Q: The target is a DUF2849 domain-containing protein, with this sequence: MISKNLQDKAWYDVSIIGLRVVEWGQNATKALEVAVRFADNSQGSVTLYLSPKAKANTRKRLEALGCTSADLTGGDWLRRLNARLADTEAAAVAEATEKYGVRLSGVFPRGGGGAREVEAGPSPFADMDGEDIPF

The starting design is a 70-residue minibinder: NPEEEYEQSEDYYNFLYIAIQLLQKYSKRLSKKGVSRQTYLNKVVELYRKNGTKKAATAALERFIAEVLA

The two are predicted to dock like this:
Amino acid sequence: MISKNLQDKAWYDVSIIGLRVVEWGQNATKALEVAVRFADNSQGSVTLYLSPKAKANTRKRLEALGCTSADLTGGDWLRRLNARLADTEAAAVAEATEKYGVRLSGVFPRGGGGAREVEAGPSPFADMDGEDIPF
Amino acid sequence: NPEEEYEQSEDYYNFLYIAIQLLQKYSKRLSKKGVSRQTYLNKVVELYRKNGTKKAATAALERFIAEVLA
Repeated sequence: MISKNLQDKAWYDVSIIGLRVVEWGQNATKALEVAVRFADNSQGSVTLYLSPKAKANTRKRLEALGCTSADLTGGDWLRRLNARLADTEAAAVAEATEKYGVRLSGVFPRGGGGAREVEAGPSPFADMDGEDIPF
Repeated sequence: NPEEEYEQSEDYYNFLYIAIQLLQKYSKRLSKKGVSRQTYLNKVVELYRKNGTKKAATAALERFIAEVLA
């Protein structure tokens, strides 16, 4: 598998491959490893920590990617996260670290990409107050 | 790995999230004015580096968007 050379502070368009739980270090700190694919088909990962100190921020990051509270709190939460996020488009940012070189440090909604404007046509919601509003 | 660190500052992360939300809102108009998605994202990192806080970088980013779209 070809590894991408990451540049500090650079942004990359990625697709999410999947998420897995891993443990790191002597304390067996749990983390979510978010595997991503770059445009050149190389791979990388973003680590979102699940320690008591970190998990509130990790939840915020997952909710920003489109996960709901219900996705995160059930007994099948990892399967639901994968169902929601796998094969979705995202943006990743790289950041130099003191110990491990340049790593992807965050993953965000891609924002503005991928969609193309088409003619609207008649509203599919003509009789609704409904709020499945496209962006 | 002795300390997989949660080192990204919350201030910086929250700014980046604001910047992505603004991109979602303005991307088509920015593109029409010659500011690509990548140019915008590079500018985002530059502005945080120059301003040092979410508050100041957000203000600078909003000024940049306003100038491009004027």

How does it sit on the target?

A: All structures and outcomes here are computed predictions about the interface, not measurements. On the binder's first helix, Tyr13, Leu16, Tyr17 and Ile20 cover target Trp11, Arg61, Ala64, Phe108 and Pro109. On its second, Arg37 pairs with target Asp13, while Leu41 and Val45 meet target Trp11 and Lys9. In the binder's N-terminal loop, Tyr6 rests against target Tyr49.

Q: Besides that salt bridge, binder Arg37 hydrogen-bonds to the backbone of target Arg110, despite their like charges. Does R37M do anything to binding?

A: Yes, it weakens predicted binding, and no reliable pose emerges. Methionine is long but lacks the charge and hydrogen-bond donors this site probably needs.

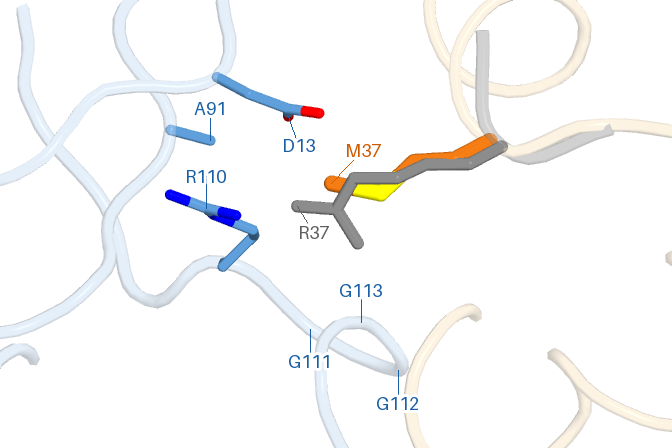
R37M on the earlier pose, near target Asp13 and Arg110, with the old side chain gray, the new one orange and target residues blue. Only one of the repeated predictions is pictured each time, with dashes for its possible hydrogen bonds; the text goes by what most predictions agree on, which may be fewer bonds.

Q: Binder Gln24 lies against target Gly111, and Gln38 grazes target Trp11. Should I expect Q24S/Q38F to leave binding intact?

A: Yes, it is predicted to stay about the same, though an uncertain pose leaves some doubt and no contacts to interpret. The starting design remains the parent sequence.

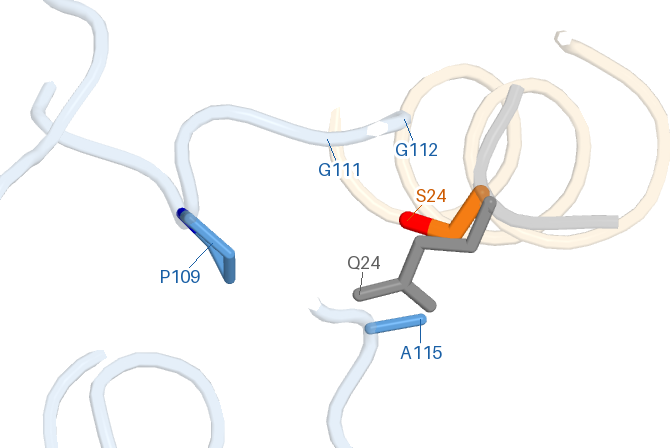
Q24S beside target Pro109, Gly111 and Gly112.

Q: Binder Gln8, in the loop, only brushes target Arg61, Glu95, Ser105 and their neighbours. Characterise the outcome of Q8L.

A: Greatly improved predicted binding. Leu8 settles against target Ser105, binder Glu3 gains a hydrogen bond to target Ser51, and the backbones of binder Gln24 and target Gly111 bond. A nonpolar side chain may seat this version of the loop better. This becomes the parent sequence.

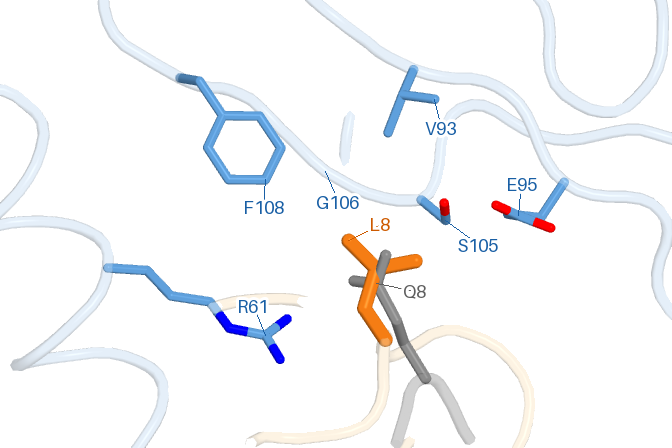
Q8L among target Arg61, Glu95, Ser105 and Phe108.

Q: Binder Tyr6 now touches target Tyr100, while Tyr13, Leu16 and Ile20 share target Phe108, the latter two also reaching target Trp11. How is binding affected by Y6K/Y13I/L16V/I20M?

A: Very negatively in the prediction, with no dependable pose. Reshaping so much of the hydrophobic face probably spoils its fit, but no single mutation can be blamed.

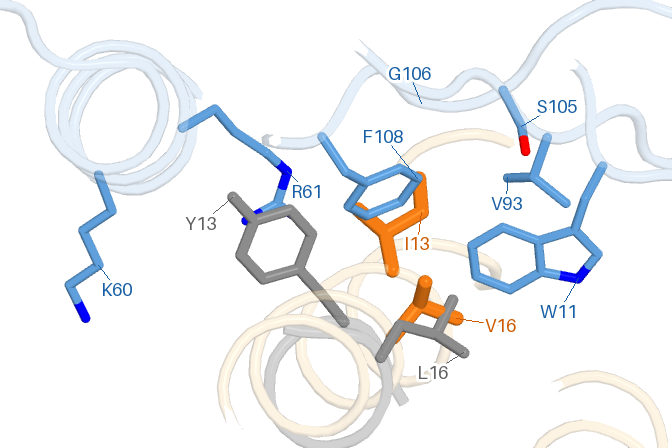
Y13I and L16V near target Trp11, Arg61 and Phe108.

Q: Binder Leu23 rests on target Gly111, and Ser27 skims target Gly112 and Gly113. Does L23Y/S27A make any difference?

A: Yes, it weakens modelled binding. Tyr23 meets target Trp11, Ala27 has no lasting contact, and the binder shifts, parting its Leu16 from target Trp11 and its Ile20 from target Pro109. The new contact seems to come at the expense of established packing.

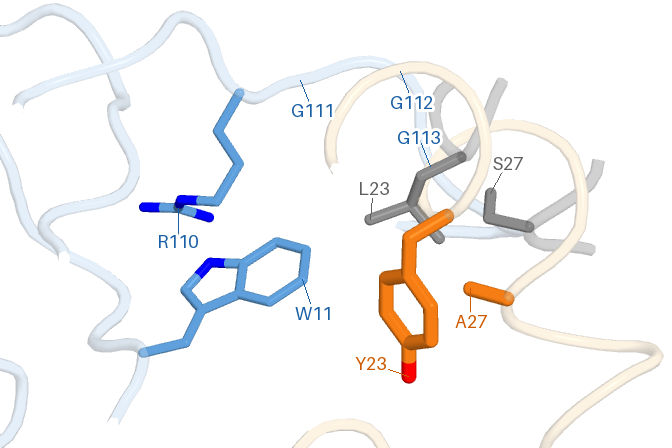
L23Y/S27A with target Trp11 and Gly111 to Gly113.

Q: Binder Glu5 lies against target Lys99. Would E5D/L23N, which also replaces the leucine on target Gly111, change binding?

A: For the worse, the prediction says. Asp5 scarcely reaches target Lys99, and Asn23 moves to target Trp11. Binder Leu16 and Ile20 lose the same contacts as before, suggesting that Leu23 helps hold the helix in place.

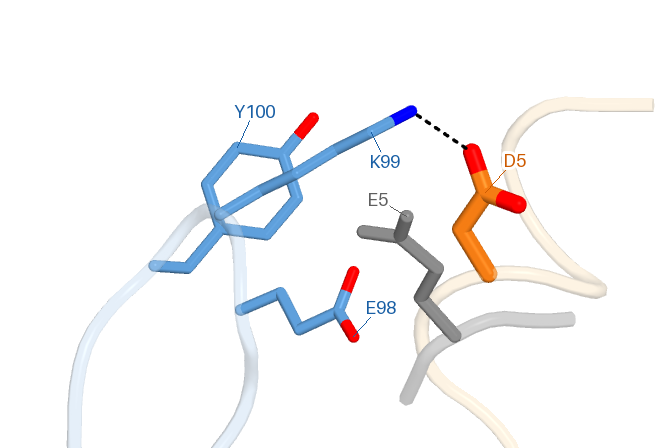
E5D beside target Glu98, Lys99 and Tyr100.

Q: Binder Tyr12 grazes target Glu95, Tyr17 touches target Ala64 and Pro109, Leu23 meets target Gly111, and Val45 touches target Lys9 and Trp11. What is the outcome of Y12K/Y17F/L23Y/V45Q?

A: Impaired predicted binding. Lys12 gains a salt bridge to target Glu95 and Phe17 lies on target Phe108 and Pro109, but Gln45 loses target Trp11, which Tyr23 hardly reaches. The pose shifts with the familiar losses, so replacing Leu23 is again a suspect.

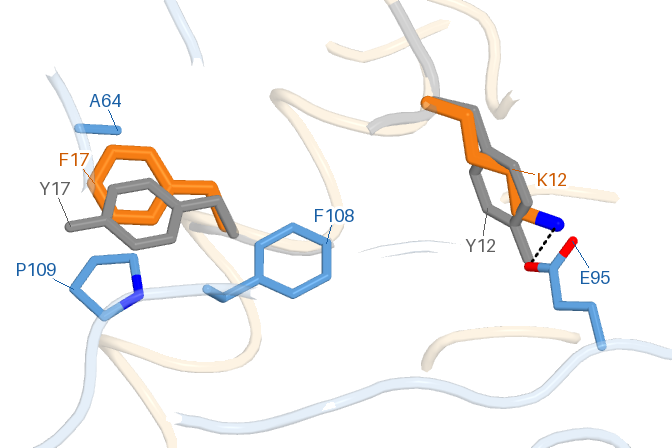
Y17F and Y12K near target Glu95, Phe108 and Pro109, with the old binder laid onto the new pose.

Q: Binder Glu7 lightly touches target Tyr49 and Arg61, as Ser27 does target Gly112 and Gly113. How does E7S/S27D affect binding?

A: Negatively, as modelled. Ser7 only brushes target Tyr49, Asp27 finds no stable partner, and binder Gln24 loses its backbone bond to target Gly111. A carboxylate may sit poorly by that glycine-rich loop.

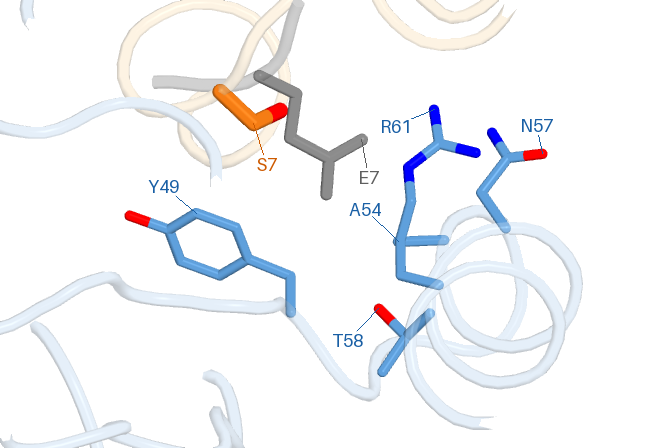
E7S near target Tyr49 and Arg61.

Q: Binder Glu5 and Tyr6 lean on target Lys99 and Tyr100, respectively. Does E5Y/Y6G do anything?

A: Yes, it strengthens predicted binding. Tyr5 contacts both Tyr49 and Tyr100 of the target, while Gly6 makes only glancing contact and binder Glu3 loses its bond to target Ser51. Glycine's flexibility may help the relocated ring reach both aromatics. Both mutations enter the parent sequence.

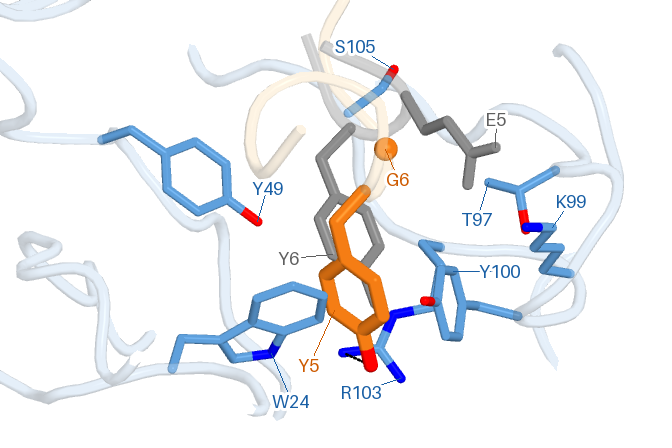
E5Y/Y6G with target Tyr49, Lys99 and Tyr100.

Q: Binder Glu3 now lacks a steady partner, Glu7 touches target Tyr49, Asn14 hydrogen-bonds to target Lys60, and Gln38 grazes target Trp11. Should I expect E3Q/E7Q/N14K/Q38R to change binding?

A: Expect a change for the worse. Gln3 and Gln7 reach target Tyr49 and Ser105, but binder Tyr5 loses target Tyr49 and Arg38 has no regular contact. Lys14 trades a hydrogen bond for likely repulsion from target Lys60, which may contribute.

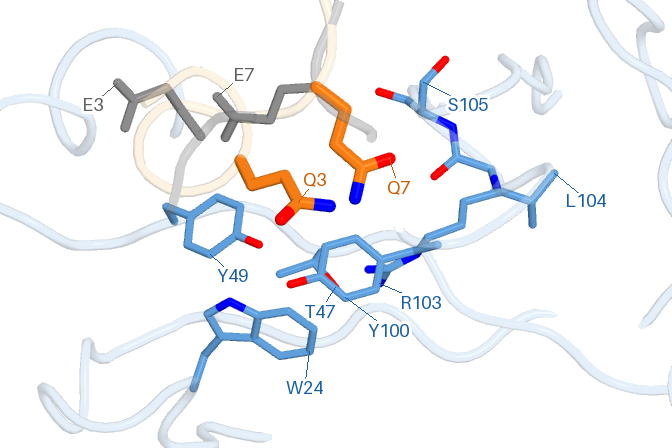
E7Q and E3Q near target Tyr49 and Ser105.

Q: Binder Glu7 touches target Tyr49, and Leu8 meets target Arg61, Glu95, Ser105 and Phe108. Binder Tyr17 covers target Ala64, Phe108 and Pro109, and Val45 touches target Lys9 and Trp11. Characterise E7D/L8N/Y17F/V45T.

A: Improved binding, as computed. Asp7 and Asn8 let go of the target and the pose shifts, with binder Asn1 and Glu3 hydrogen-bonding to target Tyr100 and Thr29. Phe17 and Thr45 preserve the old packing, and threonine adds a hydrogen bond to the backbone of target Lys9. Either that bond or the resettled loop could explain the gain. All four join the parent sequence.

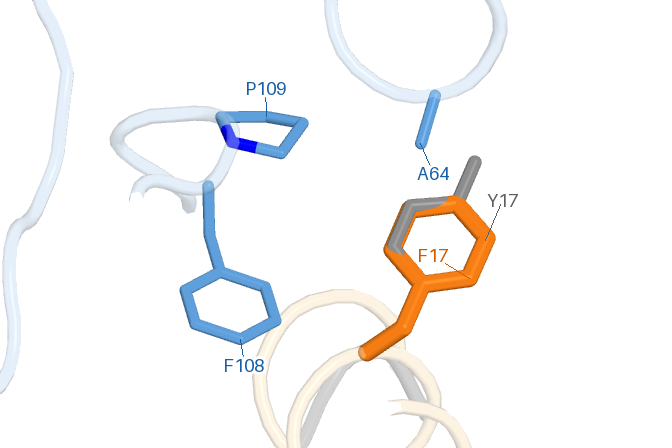
Y17F against target Ala64, Phe108 and Pro109.

Q: Binder Tyr5 now nestles among target Leu48, Tyr49, Ala54, Asn57 and Arg61, and bonds to target Thr58. Binder Phe17 and Ile20 share target Phe108 and Pro109, and Thr45 bonds to target Lys9. How is binding affected by Y5E/F17L/I20Y/T45V?

A: Predicted binding falls sharply, and the binder cannot be placed reliably. Lost aromatic packing, crowding at position 20 and the missing threonine hydroxyl are all plausible causes.

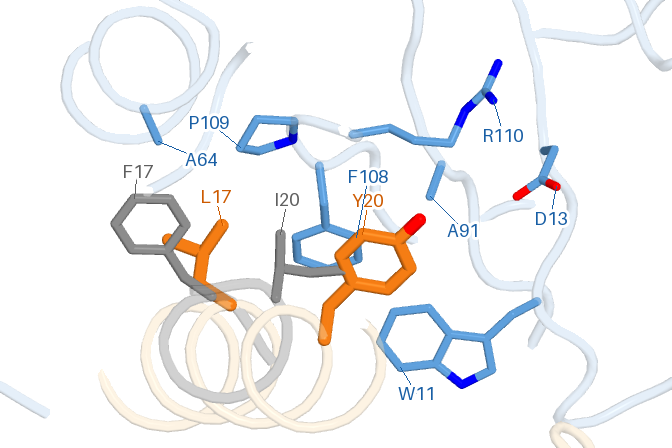
I20Y and F17L near target Trp11, Phe108 and Pro109.

Q: Binder Pro2 touches target Tyr49 and Tyr100, and Glu3 bonds to target Thr29. Binder Tyr13 lies on target Arg61 and Phe108, and Ile20 on target Trp11, Phe108 and Pro109. Does P2F/E3S/Y13I/I20V alter binding at all?

A: Yes, it greatly weakens predicted binding and leaves the pose unresolved. Smaller side chains at 13 and 20 may underfill the hydrophobic interface, though the loop mutations could matter too.

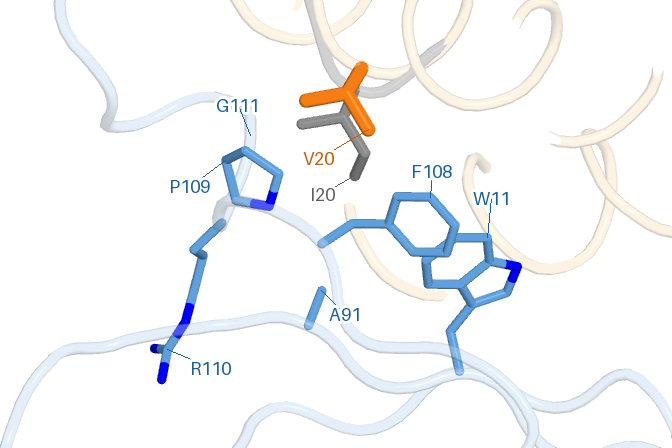
I20V beside target Trp11, Phe108 and Pro109.

Q: Binder Glu3 bonds to target Thr29, Leu16 spans target Trp11 and Phe108, Arg37 pairs with target Asp13, and Val44 skims target Trp11. Would E3G/L16A/R37K/V44K leave binding intact?

A: No, it is predicted to be much worse, without a trustworthy pose. Alanine removes hydrophobic bulk, and lysine keeps arginine's charge but not its spread of hydrogen-bond donors. Either could contribute.

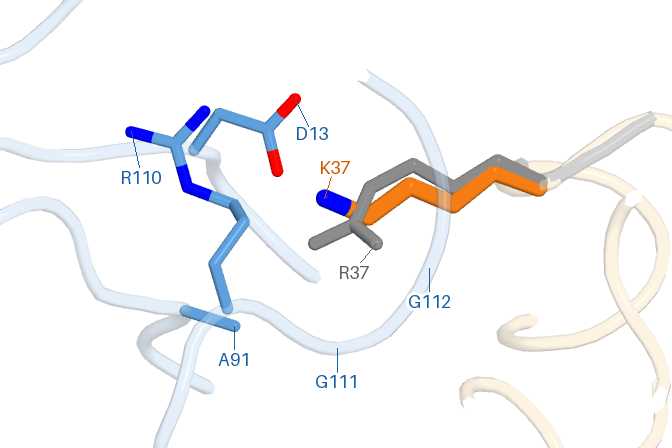
R37K on the earlier pose, near target Asp13, Arg110 and Gly111.

Q: Next to binder Glu3, with its bond to target Thr29, Glu4 bonds to target Ser51 and touches target Lys53. What is the outcome of E3V/E4L?

A: Severely impaired binding in the prediction. Both new residues turn to target Tyr49, while binder Asn1 loses target Tyr100 and binder Tyr5 loses target Leu48 and its bond to the target's Tyr49 backbone. The glutamates' polar contacts probably keep the loop aligned.

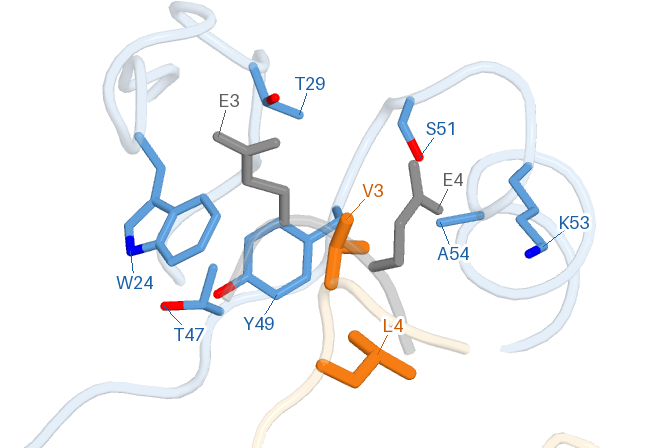
E3V/E4L with target Thr29, Tyr49, Ser51 and Lys53.

Q: Binder Gln38 has only marginal contact with target Trp11. How does Q38L affect binding?

A: Very negatively, as modelled. Leu38 does lie against target Trp11, and binder Tyr13 gains bonding to target Ser105, but binder Glu4 loses target Ser51 and Lys53, and binder Tyr5 loses target Leu48. The local contacts do not explain these distant losses.

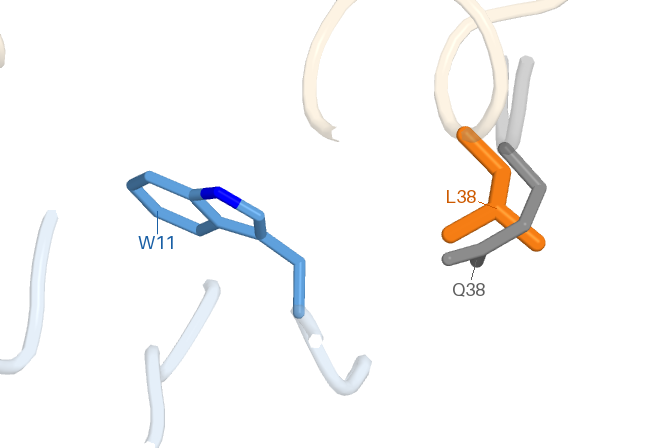
Q38L beside target Trp11.

Q: Binder Phe17 covers target Ala64, Phe108 and Pro109, and Asn42 just reaches target Trp11. Does F17M/N42R do anything?

A: Yes, it weakens computed binding greatly. Met17 keeps the same partners and Arg42 has no consistent one, yet the pose shifts and binder Asn1, Glu3 and Glu4 lose their hydrogen bonds. A rigid ring may position the helix better, but the arginine could also be responsible.

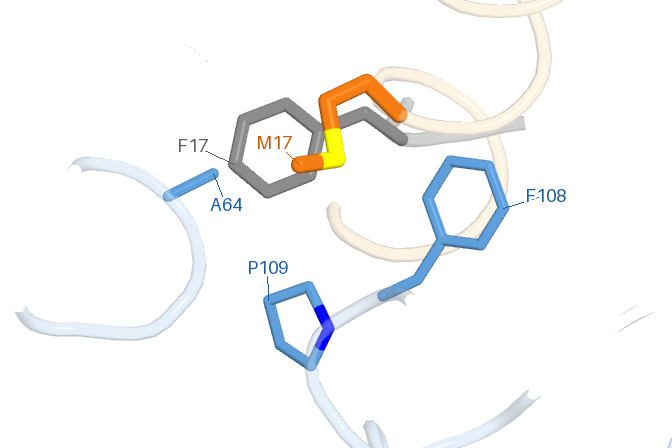
F17M against target Ala64, Phe108 and Pro109.

Q: Binder Asn8 makes no lasting contact, and Asn42 grazes target Trp11. Should I expect N8L/N42R to change binding?

A: Yes, for the worse in the prediction. Leu8 regains its former contacts and Arg42 stays unengaged, but binder Asn1, Glu4 and Tyr5 all lose contacts. Leucine may suit only the earlier loop arrangement, though its effect cannot be separated from N42R.

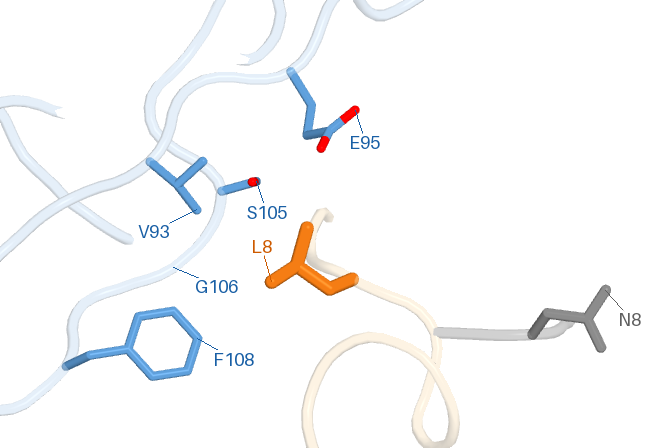
N8L near target Glu95, Ser105 and Phe108, with the old binder laid onto the new pose.

Q: Which design is best overall?

A: The one carrying E5Y/Y6G/E7D/Q8N/Y17F/V45T relative to the start. Its predicted binding is far better than the starting design's, and its interface is modelled with confidence: NPEEYGDNSEDYYNFLFIAIQLLQKYSKRLSKKGVSRQTYLNKVTELYRKNGTKKAATAALERFIAEVLA

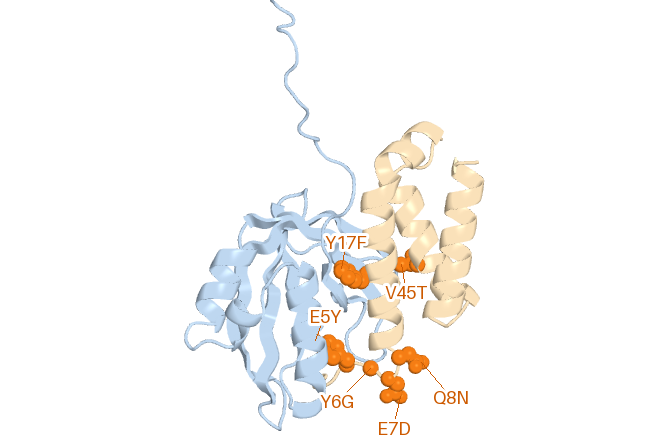
The final complex, with the target pale blue, the binder pale orange and side chains that differ from the start as orange spheres.

Q: What does this target want from a binder?

A: The predictions favor a closely fitted hydrophobic face over target Trp11, Phe108 and Pro109, with aromatics at binder positions 13 and 17, leucine at 16 and isoleucine at 20. They also favor binder Leu23 against target Gly111, and binder Arg37 linking target Asp13 to the nearby loop backbone. At the edges, neutral polar Asn14 and Thr45 on the binder suit target Lys60 and Lys9.

In the binder's loop, they favor Tyr5 between target Tyr49 and the neighbouring target helix, followed by glycine, with glutamates at 3 and 4 bonding to target Thr29 and Ser51.

They disfavor shrinking the hydrophobic face, replacing binder Leu23 or Arg37, making those glutamates nonpolar, and putting lysine at 14, leucine at 38 or arginine at 42. Most of this rests on grouped mutations, so individual assignments are tentative. Several designs gain a contact and still fare worse, so each new contact needs weighing against what it displaces.